# Antibody side chains at the surface of ribosomal protein bS18

The target is the bacterial small ribosomal subunit protein bS18.

Target sequence: MAYRRRKKKIKKCRLCEMKLDYVDYKDTRLLSEFLTDKGKIIPKRLTGNCSKHQRMVKVAIKRARQMGLLPYLKI

Starting antibody Fv, numbered sequentially along each chain: VH: EVQLVQSGAEVKKPGSSVKVSCKASGYTFTDYFIHWVRQAPGQGLEWIGEILVLAGDTKYNQKFKDRATLTVDKSTSTAYMELSSLRSEDTAVYYCARSSLFNGPGKKDVWGQGTLVTVSS VL: DIQMTQSPSSVSASVGDRVTITCKASQSIGDRLAWYQQKPGKSPKLLIYKAYILASGVPSRFSDSGSGTDFTLTISSLQPEDFATYFCQQSPFNSDTFGGGTKVEIK

Predicted starting complex, target first:
């Protein structure tokens, strides 16, 4: 009889914990938390964000790039 | 080599202002925040604020928001911290430090050498 | 704002000792914790970021455990170059806060 060890994964949406109702595209510090080291948007499975907040973050980052507040991908 | 080199020590009178410079080299200046952190003699570290070099966007510790002004000059890769209405308790070593825009601002991996600002009459 | 309580304020230790330093946040900060080392007259040096990741060139005797609110920096076998002051730092989305510091001294 073999024992299996299970690791419980706890995923918490930080933006829910902060009770944010919207994600401001001008808040570059907040948005930078959701960029990889190459400037890609970090996918939902890695951020722990709920679907609503992940969508808000994606829209805000794309808008910030368009407005010149965040760079596009790092070469 | 990645470096942040700060301007020299300053002696100031109460009520005056000081402007400390922080010249960056060896990396893409616009990919980073520049933070300013001070340390009074025998005390801990106190965050003053940050500026995102690319956008000029700033955030300040509420304690300093009325007296501190953070700016950058992209053409010279230099960040500046100005502190006005100086008092004796502003005597401290002032550091600049960078953190990456990518993967969050929490990693201050390179620091300037520090600038001693002494406020006395 | 999030308060950071760092303890102890100082510790006396010998070379080879295991040293632990704690840092407690007033509310959960997830993994947004860093540790810095500062020697007298020098700038702080990054040791650990994102709670668990050793900065480049930092010896493996440095580690962190914990998450959320309670974090512990461990130096598994203290070396002569490790006598310094250590600061934790949290970096929430709108400000940074440092702990009060822990001075590690030669006994």
């Amino acid at each position: 009889m073999a024992y299996r060890r299970r690791k419980k994964k706890i995923k918490k949406c930080r933006l829910c914990e902060m009770k944010l109702d919207y994600v401001d595209y001008k808040d570059t510090r907040l948005l930078s938390e959701f960029l990889t080291d190459k400037g890609k948007i970090i996918p939902k499975r890695l951020t722990g964000n709920c679907s609503k907040h992940q969508r808000m973050v994606k829209v805000a980052i794309k808008r910030a790039r368009q407005m010149g507040l965040l760079p596009y991908l790092k070469i | 080599e990645v470096q942040l080199v700060q301007s020299g020590a300053e002696v100031k009178k109460p009520g005056s202002s000081v402007k400390v410079s922080c010249k960056a080299s060896g990396y893409t200046f616009t990919d980073y925040f520049i933070h300013w952190v001070r340390q009074a003699p025998g005390q801990g570290l106190e965050w003053i604020g940050e500026i995102l070099v690319l956008a000029g966007d700033t955030k300040y510790n509420q304690k300093f928001k009325d007296r501190a002004t953070l700016t950058v000059d992209k053409s010279t890769s230099t960040a500046y911290m100005e502190l006005s209405s100086l008092r004796s308790e502003d005597t401290a070593v002032y550091y600049c430090a960078r953190s990456s825009l990518f993967n969050g601002p929490g990693k201050k991996d390179v620091w300037g050498q520090g600038t001693l600002v002494t406020v006395s009459s | 704002d999030i308060q950071m309580t760092q303890s102890p304020s100082s510790v006396s230790a010998s070379v080879g000792d295991r040293v632990t330093i704690t840092c407690k946040a007033s509310q959960s900060i997830g993994d947004r914790l860093a540790w810095y080392q500062q020697k007298p007259g020098k700038s702080p040096k990054l040791l650990i970021y994102k709670a668990y990741i050793l900065a480049s060139g930092v010896p493996s005797r440095f580690s962190d455990s914990g998450s959320g609110t309670d974090f512990t920096l461990t130096i598994s076998s203290l070396q002569p170059e490790d006598f310094a002051t250590y600061f934790c730092q949290q970096s929430p989305f709108n400000s940074d806060t440092f702990g009060g510091g822990t001075k590690v001294e030669i006994k």

All structures and effects on binding described here are computed, and none has been measured.

## CDR-L3 and the heavy chain around Thr28 and Arg29

The first mutant carries L:Asn94Thr in CDR-L3 (H: and L: mark the antibody's heavy and light chains; unprefixed residues are the target's). The asparagine only grazes Arg29. Predicted binding is about the same, so the starting design remains the running best. Threonine is just as peripheral, while elsewhere H:Asp31 gains a salt bridge to Lys74 and H:Pro105 loses contact with Glu33.

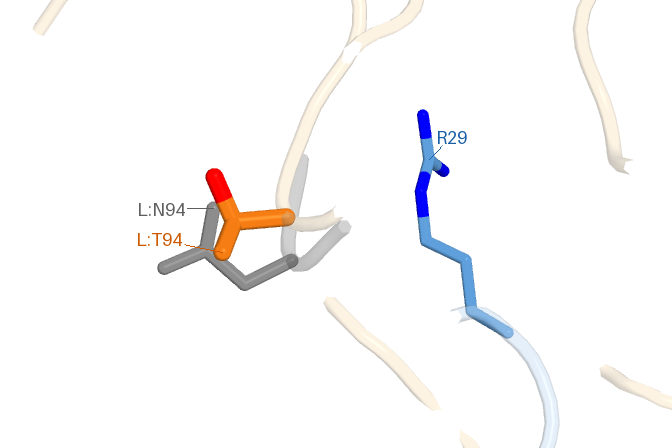
L:Asn94Thr beside Arg29, with the old side chain in gray, the new one in orange and the target in blue. Each close-up shows one of several predicted models, with close polar atoms joined by dashes; a bond that most other predictions lack is treated as absent in the text.

H:Asp57Ile replaces a CDR-H2 aspartate that hydrogen-bonds to Thr28. The mutation is expected to help and enters the running best. Isoleucine gives up the hydrogen bond and lies against Lys26 and Leu69. The leucine and the hydrocarbon stem of the lysine probably make better neighbours for a nonpolar side chain than for a carboxylate.

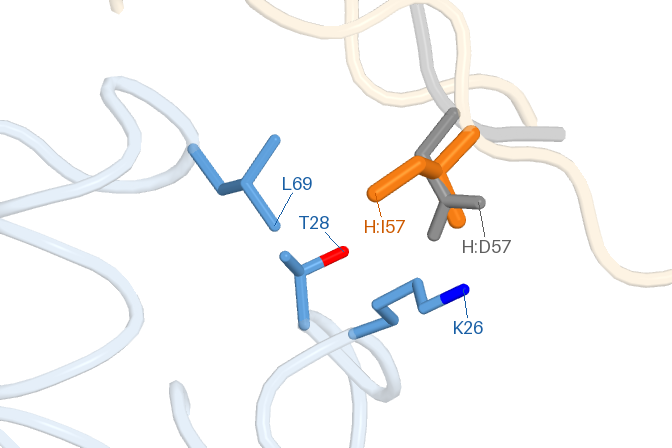
H:Asp57Ile with Lys26, Thr28 and Leu69.

In CDR-H1, H:Phe33Gln removes a ring that rests on Arg29 and Ser32. This is expected to hurt, and phenylalanine stays. The mutant complex cannot be modelled reliably, so lost packing against the target helix is only a tentative explanation.

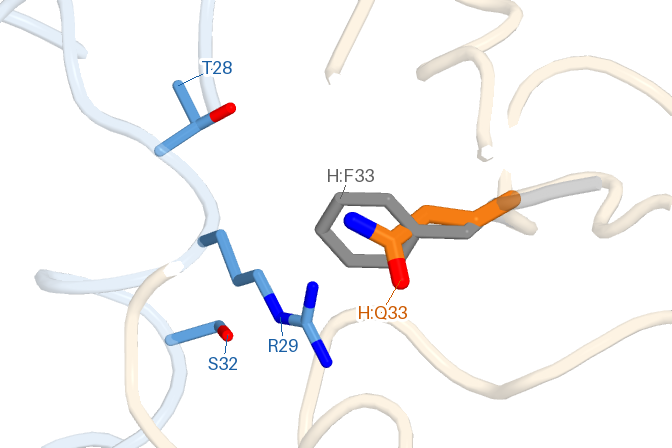
H:Phe33Gln with Thr28, Arg29 and Ser32.

L:Asn94Asp puts a negative charge where asparagine brushes Met18 and Arg29. Little change is expected, and the mutation is set aside. Aspartate still only skims Arg29 and forms no salt bridge, which may be why the complementary charge brings nothing.

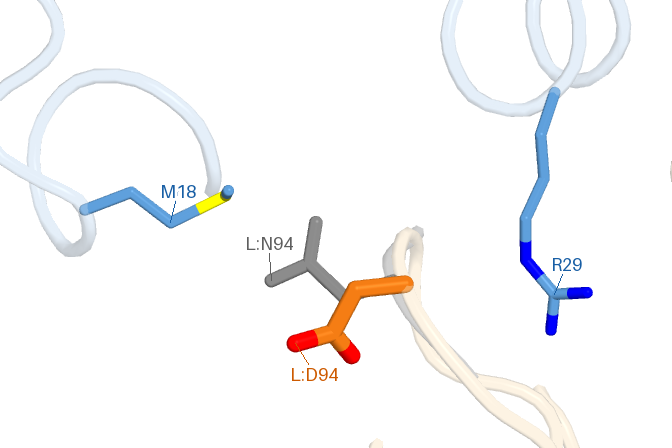
L:Asn94Asp near Met18 and Arg29.

The next mutant combines L:Pro92Asp with L:Asn94Thr. The proline hydrogen-bonds to Arg29 through its backbone, while the asparagine sits at the fringe of Met18 and Arg29. Together they are expected to help, and both are carried forward. L:Asp92 keeps the backbone bond and adds a salt bridge to Arg14, whereas L:Thr94 hardly reaches Arg29. Since the threonine alone is neutral in the starting design, the new charge pair is the likelier cause.

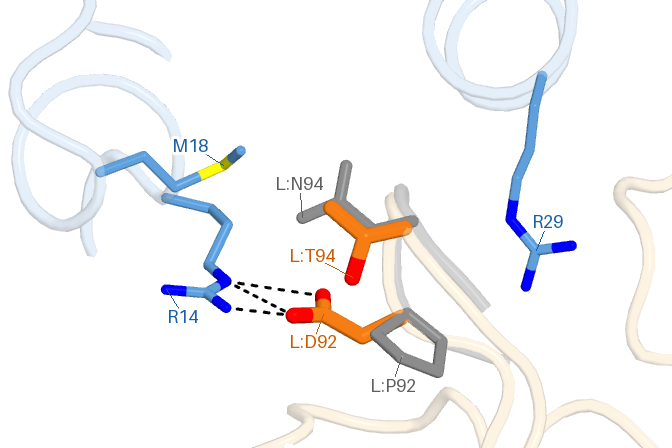
L:Pro92Asp and L:Asn94Thr with Arg14, Met18 and Arg29.

H:Glu50Gln neutralizes a CDR-H2 glutamate that lies against Arg29 and forms a salt bridge with it. It is expected neither to help nor to hurt, and is not kept. Glutamine preserves the packing and hydrogen-bonds to the arginine, apparently an adequate substitute.

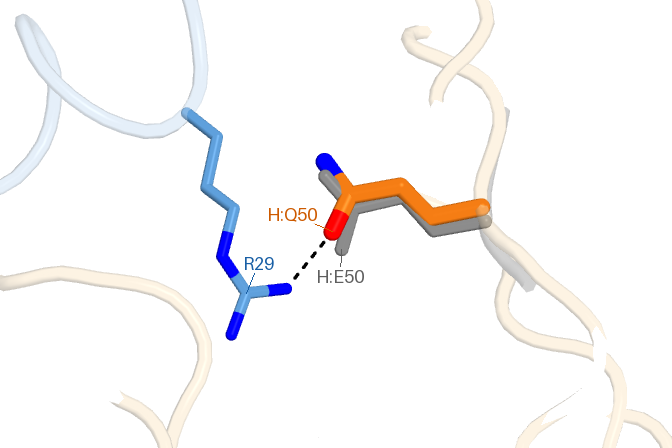
H:Glu50Gln beside Arg29.

## The CDR3 loops along the target helices and the Leu35–Gly39 loop

H:Phe102Gly and H:Asn103His alter adjacent CDR-H3 residues. The phenylalanine spans Leu35, Asp37, Gly39, Pro71 and Lys74, and the asparagine just reaches Asp37. Predicted binding holds level, leaving the running best unchanged. Glycine makes only glancing contacts, but H:His103 forms backbone hydrogen bonds with Ser32 and Leu35, and H:Gly104 with Ser32. H:Lys107 also pairs with Asp37, and H:Leu54 meets Pro71. These gains may offset the missing ring.

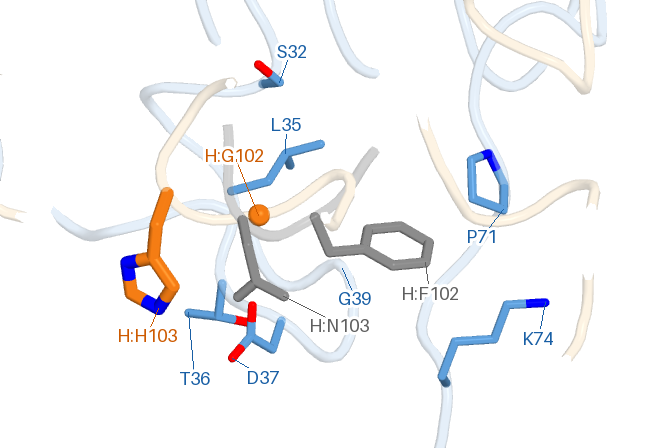
H:Phe102Gly and H:Asn103His with Ser32, Leu35, Asp37, Pro71 and Lys74.

H:Phe102Leu changes the same ring, this time alongside L:Phe93Tyr. L:Phe93 nestles among Arg14, Leu15, Met18, Leu30, Glu33 and Phe34, with its backbone bonded to Arg29. The combination is expected to hurt and is dropped. Leucine no longer reaches Pro71, tyrosine loses Phe34, and the contacts of H:Phe33 with Ser32 and H:Leu54 with Leu70 disappear. Looser packing is a plausible cause, though this mutant cannot apportion it between the mutations.

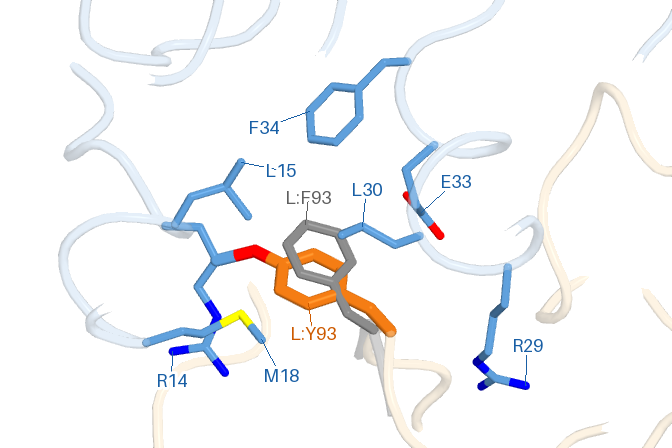
L:Phe93Tyr among Arg14, Leu15, Met18, Leu30, Glu33 and Phe34.

L:Ser95Thr adds a methyl group to a residue whose backbone hydrogen-bonds to Arg29. No appreciable effect is expected, so serine remains. The bond persists, as suits an interaction made by the main chain, and H:Leu101 picks up a contact with Ser32.

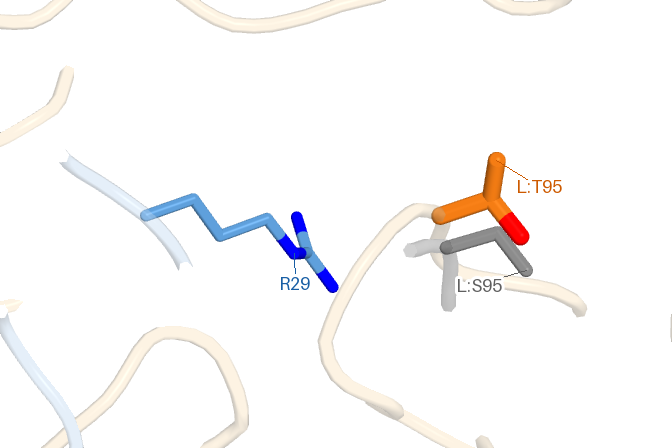
L:Ser95Thr beside Arg29.

Another mutant joins H:His35Trp in CDR-H1 to H:Pro105Asn in CDR-H3. The histidine is in marginal contact with Arg29, and the proline rests against it. This pair is expected to hurt, and neither mutation is retained. Tryptophan finds no stable partner on the target and asparagine only brushes Arg29 and Glu33, although H:Asn103 gains a backbone bond to Leu35. The cost could lie in losing proline's packing and rigidity, in accommodating the bulky indole, or in both.

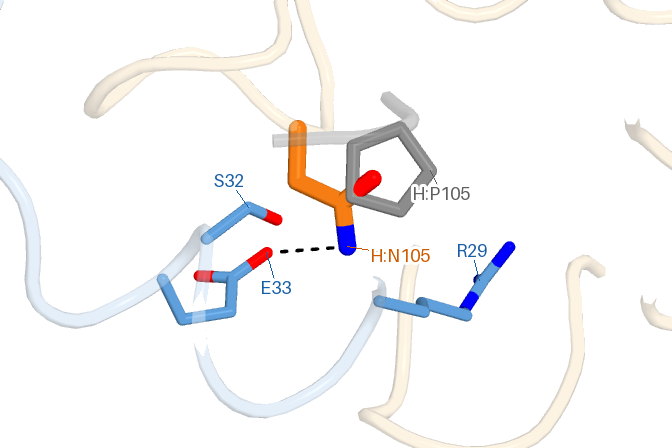
H:Pro105Asn with Arg29, Ser32 and Glu33.

H:Phe102Ile, made alone, replaces the ring that bridges the Leu35–Gly39 loop to Pro71 and Lys74. The substitution is expected to hurt, and the running best stands. Isoleucine touches Thr36, Asp37, Gly39 and Lys74 but misses Leu35 and Pro71, while H:Phe33 loses Ser32. The shorter, branched side chain seems to forfeit nonpolar contacts without the compensating bonds seen in the glycine double mutant.

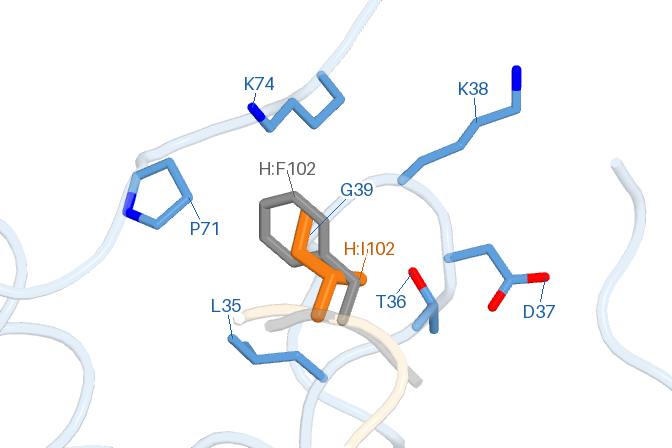
H:Phe102Ile with the Leu35–Gly39 loop, Pro71 and Lys74.

## CDR-H2 near Leu69 and CDR-L3 near Leu15

H:Leu52Asn exchanges a CDR-H2 leucine lying against Thr28 for a polar residue of similar size. It is expected to help greatly, and the mutant becomes the running best. Asparagine hydrogen-bonds to both Thr28 and the backbone of Leu69, and nearby H:Leu54 gains contacts with Gly68, Leu69 and Pro71. The amide probably satisfies polar groups that leucine cannot, seating the loop across two segments of the target.

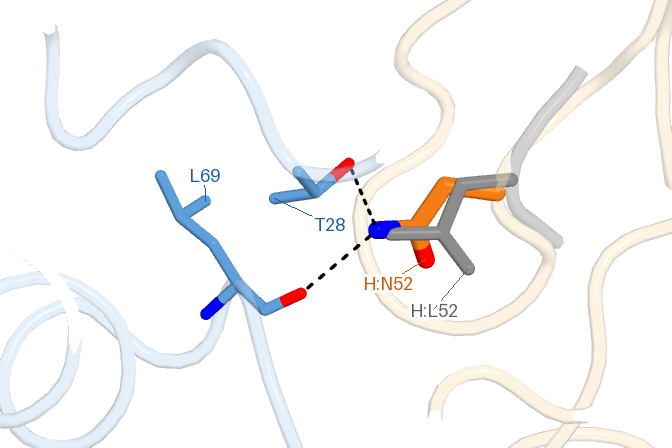
H:Leu52Asn with Thr28 and Leu69.

L:Phe93Tyr now appears alone, at the ring surrounded by Arg14, Leu15, Met18, Leu30, Glu33 and Phe34. The prediction is essentially unchanged, and phenylalanine is kept. Tyrosine retains all these neighbours and the backbone bond to Arg29, though L:Arg32 loses its packing with Glu33. This tolerance points to H:Phe102Leu as the liability in the earlier pair, with the caveat that the backgrounds differ.

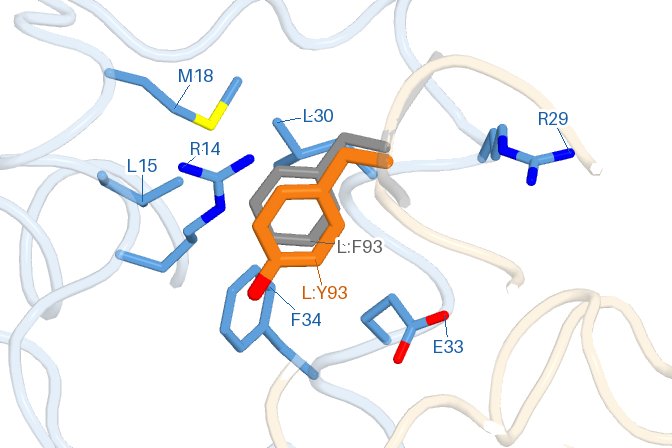
L:Phe93Tyr with Leu15, Met18, Arg29, Leu30 and Phe34.

H:Ala55Glu lengthens and charges a small CDR-H2 side chain that touches Leu69. The change is expected to hurt and is discarded. Glutamate still contacts Leu69; elsewhere H:Asn103 meets Asp37 and H:Phe33 parts from Ser32. A carboxylate beside leucine likely pays for shedding water with no salt bridge in return.

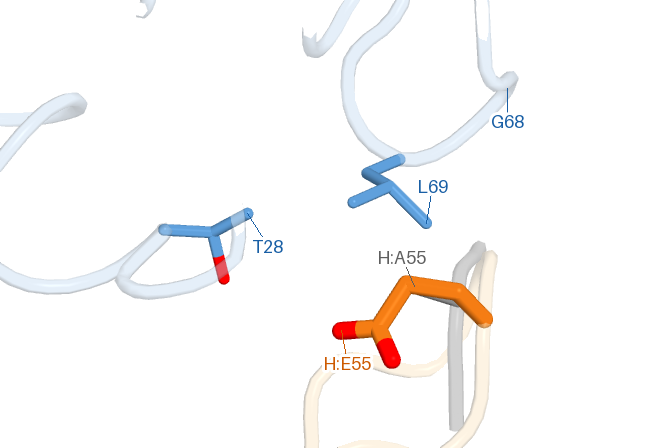
H:Ala55Glu with Thr28, Gly68 and Leu69.

H:Lys59Asn shortens a residue that forms a salt bridge with Asp27 and leans on Arg29. Expected binding is much the same, and lysine stays. Asparagine loses the bridge and scarcely meets Arg29, and H:Phe33 again loses Ser32. The contacts do not explain why these losses are tolerated.

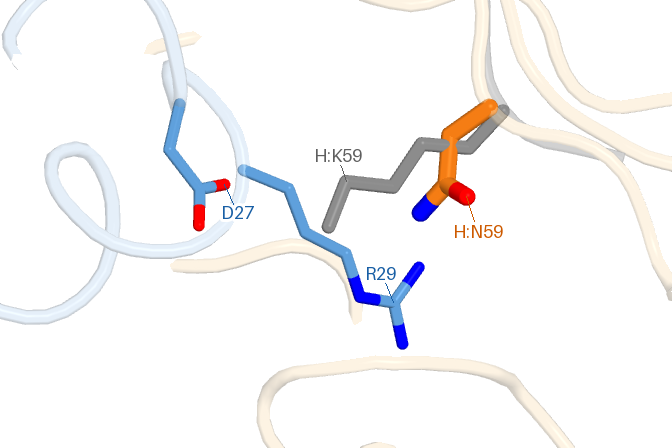
H:Lys59Asn with Asp27 and Arg29.

## CDR-H3 and the light chain around Glu33, Asp37 and Arg14

H:Pro105Phe is paired with L:Phe93Tyr. The proline sits against Arg29 and Glu33, and the light-chain ring occupies the helical patch around Leu15 and Phe34. The pair is expected to make little difference and is not adopted. H:Phe105 only grazes Glu33, and tyrosine loses Phe34. Heavy-chain contacts with Lys38 and Leu70 also lapse, as does the H:Asp31 bridge to Lys74. A new hydrogen bond from L:Ser91 to Arg29 may partly compensate.

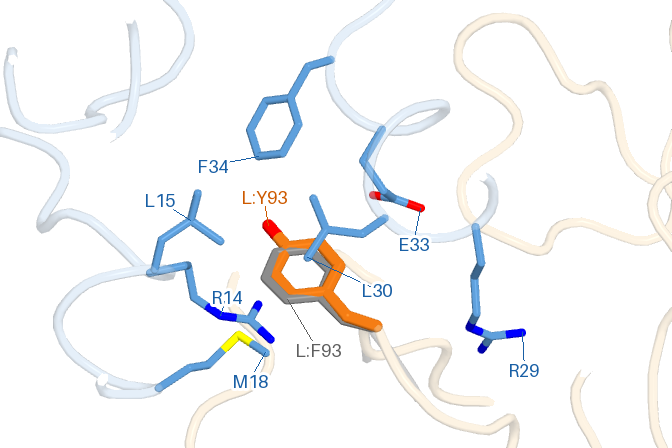
L:Phe93Tyr with Arg14, Leu15, Met18, Arg29, Glu33 and Phe34.

H:Asn103Leu alters a residue that, in the running best, makes backbone hydrogen bonds with Ser32 and Leu35. The mutation is predicted to be roughly neutral and is left out. Leucine instead lies against Thr36 and Asp37, in what appears to be an even trade of hydrogen bonding for packing.

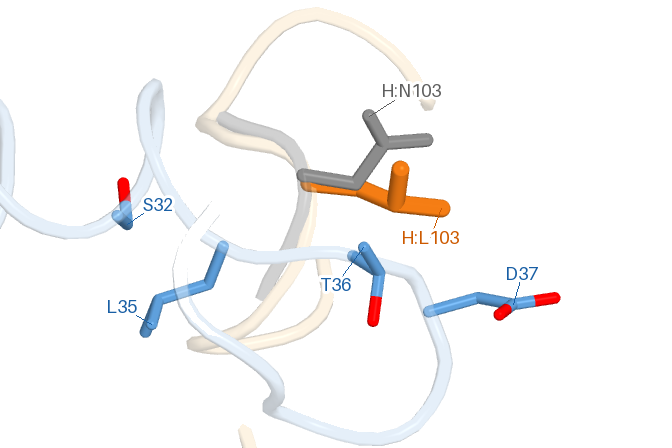
H:Asn103Leu with Ser32, Leu35, Thr36 and Asp37.

H:Phe102His comes with L:Ser28Asp in CDR-L1. The phenylalanine here contacts Leu35, Asp37, Lys38, Gly39, Pro71 and Lys74, while the serine brushes Arg14. Neither gain nor loss is expected, and the running best is retained. Histidine loses Lys38 and Lys74 but keeps the rest and hydrogen-bonds to the Pro71 backbone, and H:Asn103 meets Asp37. The aspartate stays at the margin of Arg14. A flat ring may preserve the reach to Pro71 that leucine and isoleucine lack, although histidine is not tested alone.

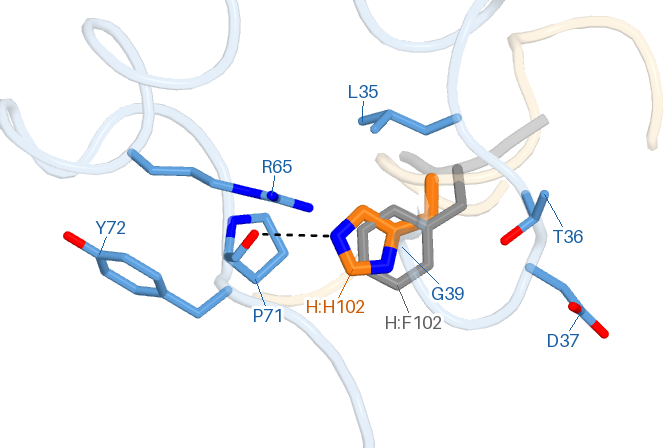
H:Phe102His with Leu35, Asp37, Gly39 and Pro71.

## What bS18 asks of a binder

The best design overall carries H:Leu52Asn, H:Asp57Ile, L:Pro92Asp and L:Asn94Thr. Its interface is modelled with confidence, and it is predicted to bind far better than the starting design.

Final sequence: VH: EVQLVQSGAEVKKPGSSVKVSCKASGYTFTDYFIHWVRQAPGQGLEWIGEINVLAGITKYNQKFKDRATLTVDKSTSTAYMELSSLRSEDTAVYYCARSSLFNGPGKKDVWGQGTLVTVSS VL: DIQMTQSPSSVSASVGDRVTITCKASQSIGDRLAWYQQKPGKSPKLLIYKAYILASGVPSRFSDSGSGTDFTLTISSLQPEDFATYFCQQSDFTSDTFGGGTKVEIK

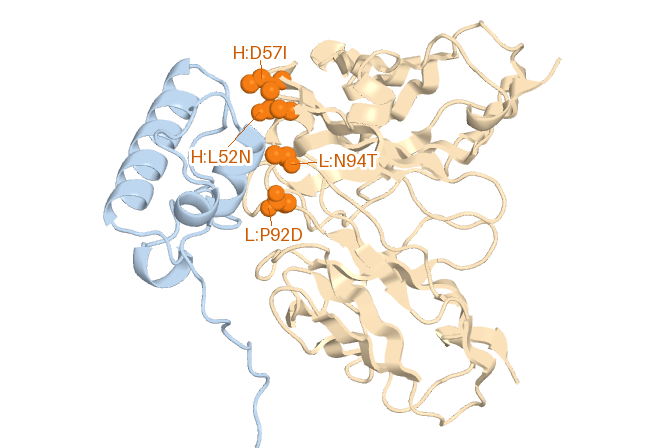
The final complex, with the target in pale blue, the antibody in pale orange and side chains that differ from the start as orange spheres.

The predictions favor a CDR-H2 that combines well-placed hydrogen bonds with nonpolar packing: asparagine at H:52 linking Thr28 to the Leu69 backbone, with H:Leu54, H:Ala55 and H:Ile57 gathered around Leu69. In the light chain they favor an aspartate at L:92 facing Arg14, and accept phenylalanine or tyrosine at L:93 on the helical patch. Arg29 is enclosed by H:Phe33, H:Glu50, L:Asp96 and the CDR-L3 backbone, with glutamine also acceptable at H:50. At H:102, a flat ring reaching both Leu35 and Pro71 fares better than an aliphatic side chain, although glycine is tolerated together with H:His103.

The predictions argue against glutamine at H:33, glutamate at H:55, isoleucine and probably leucine at H:102, and the combination of H:Trp35 with H:Asn105. They also offer little reward for acidic residues at L:28 or L:94, which come near a target arginine without pairing with it.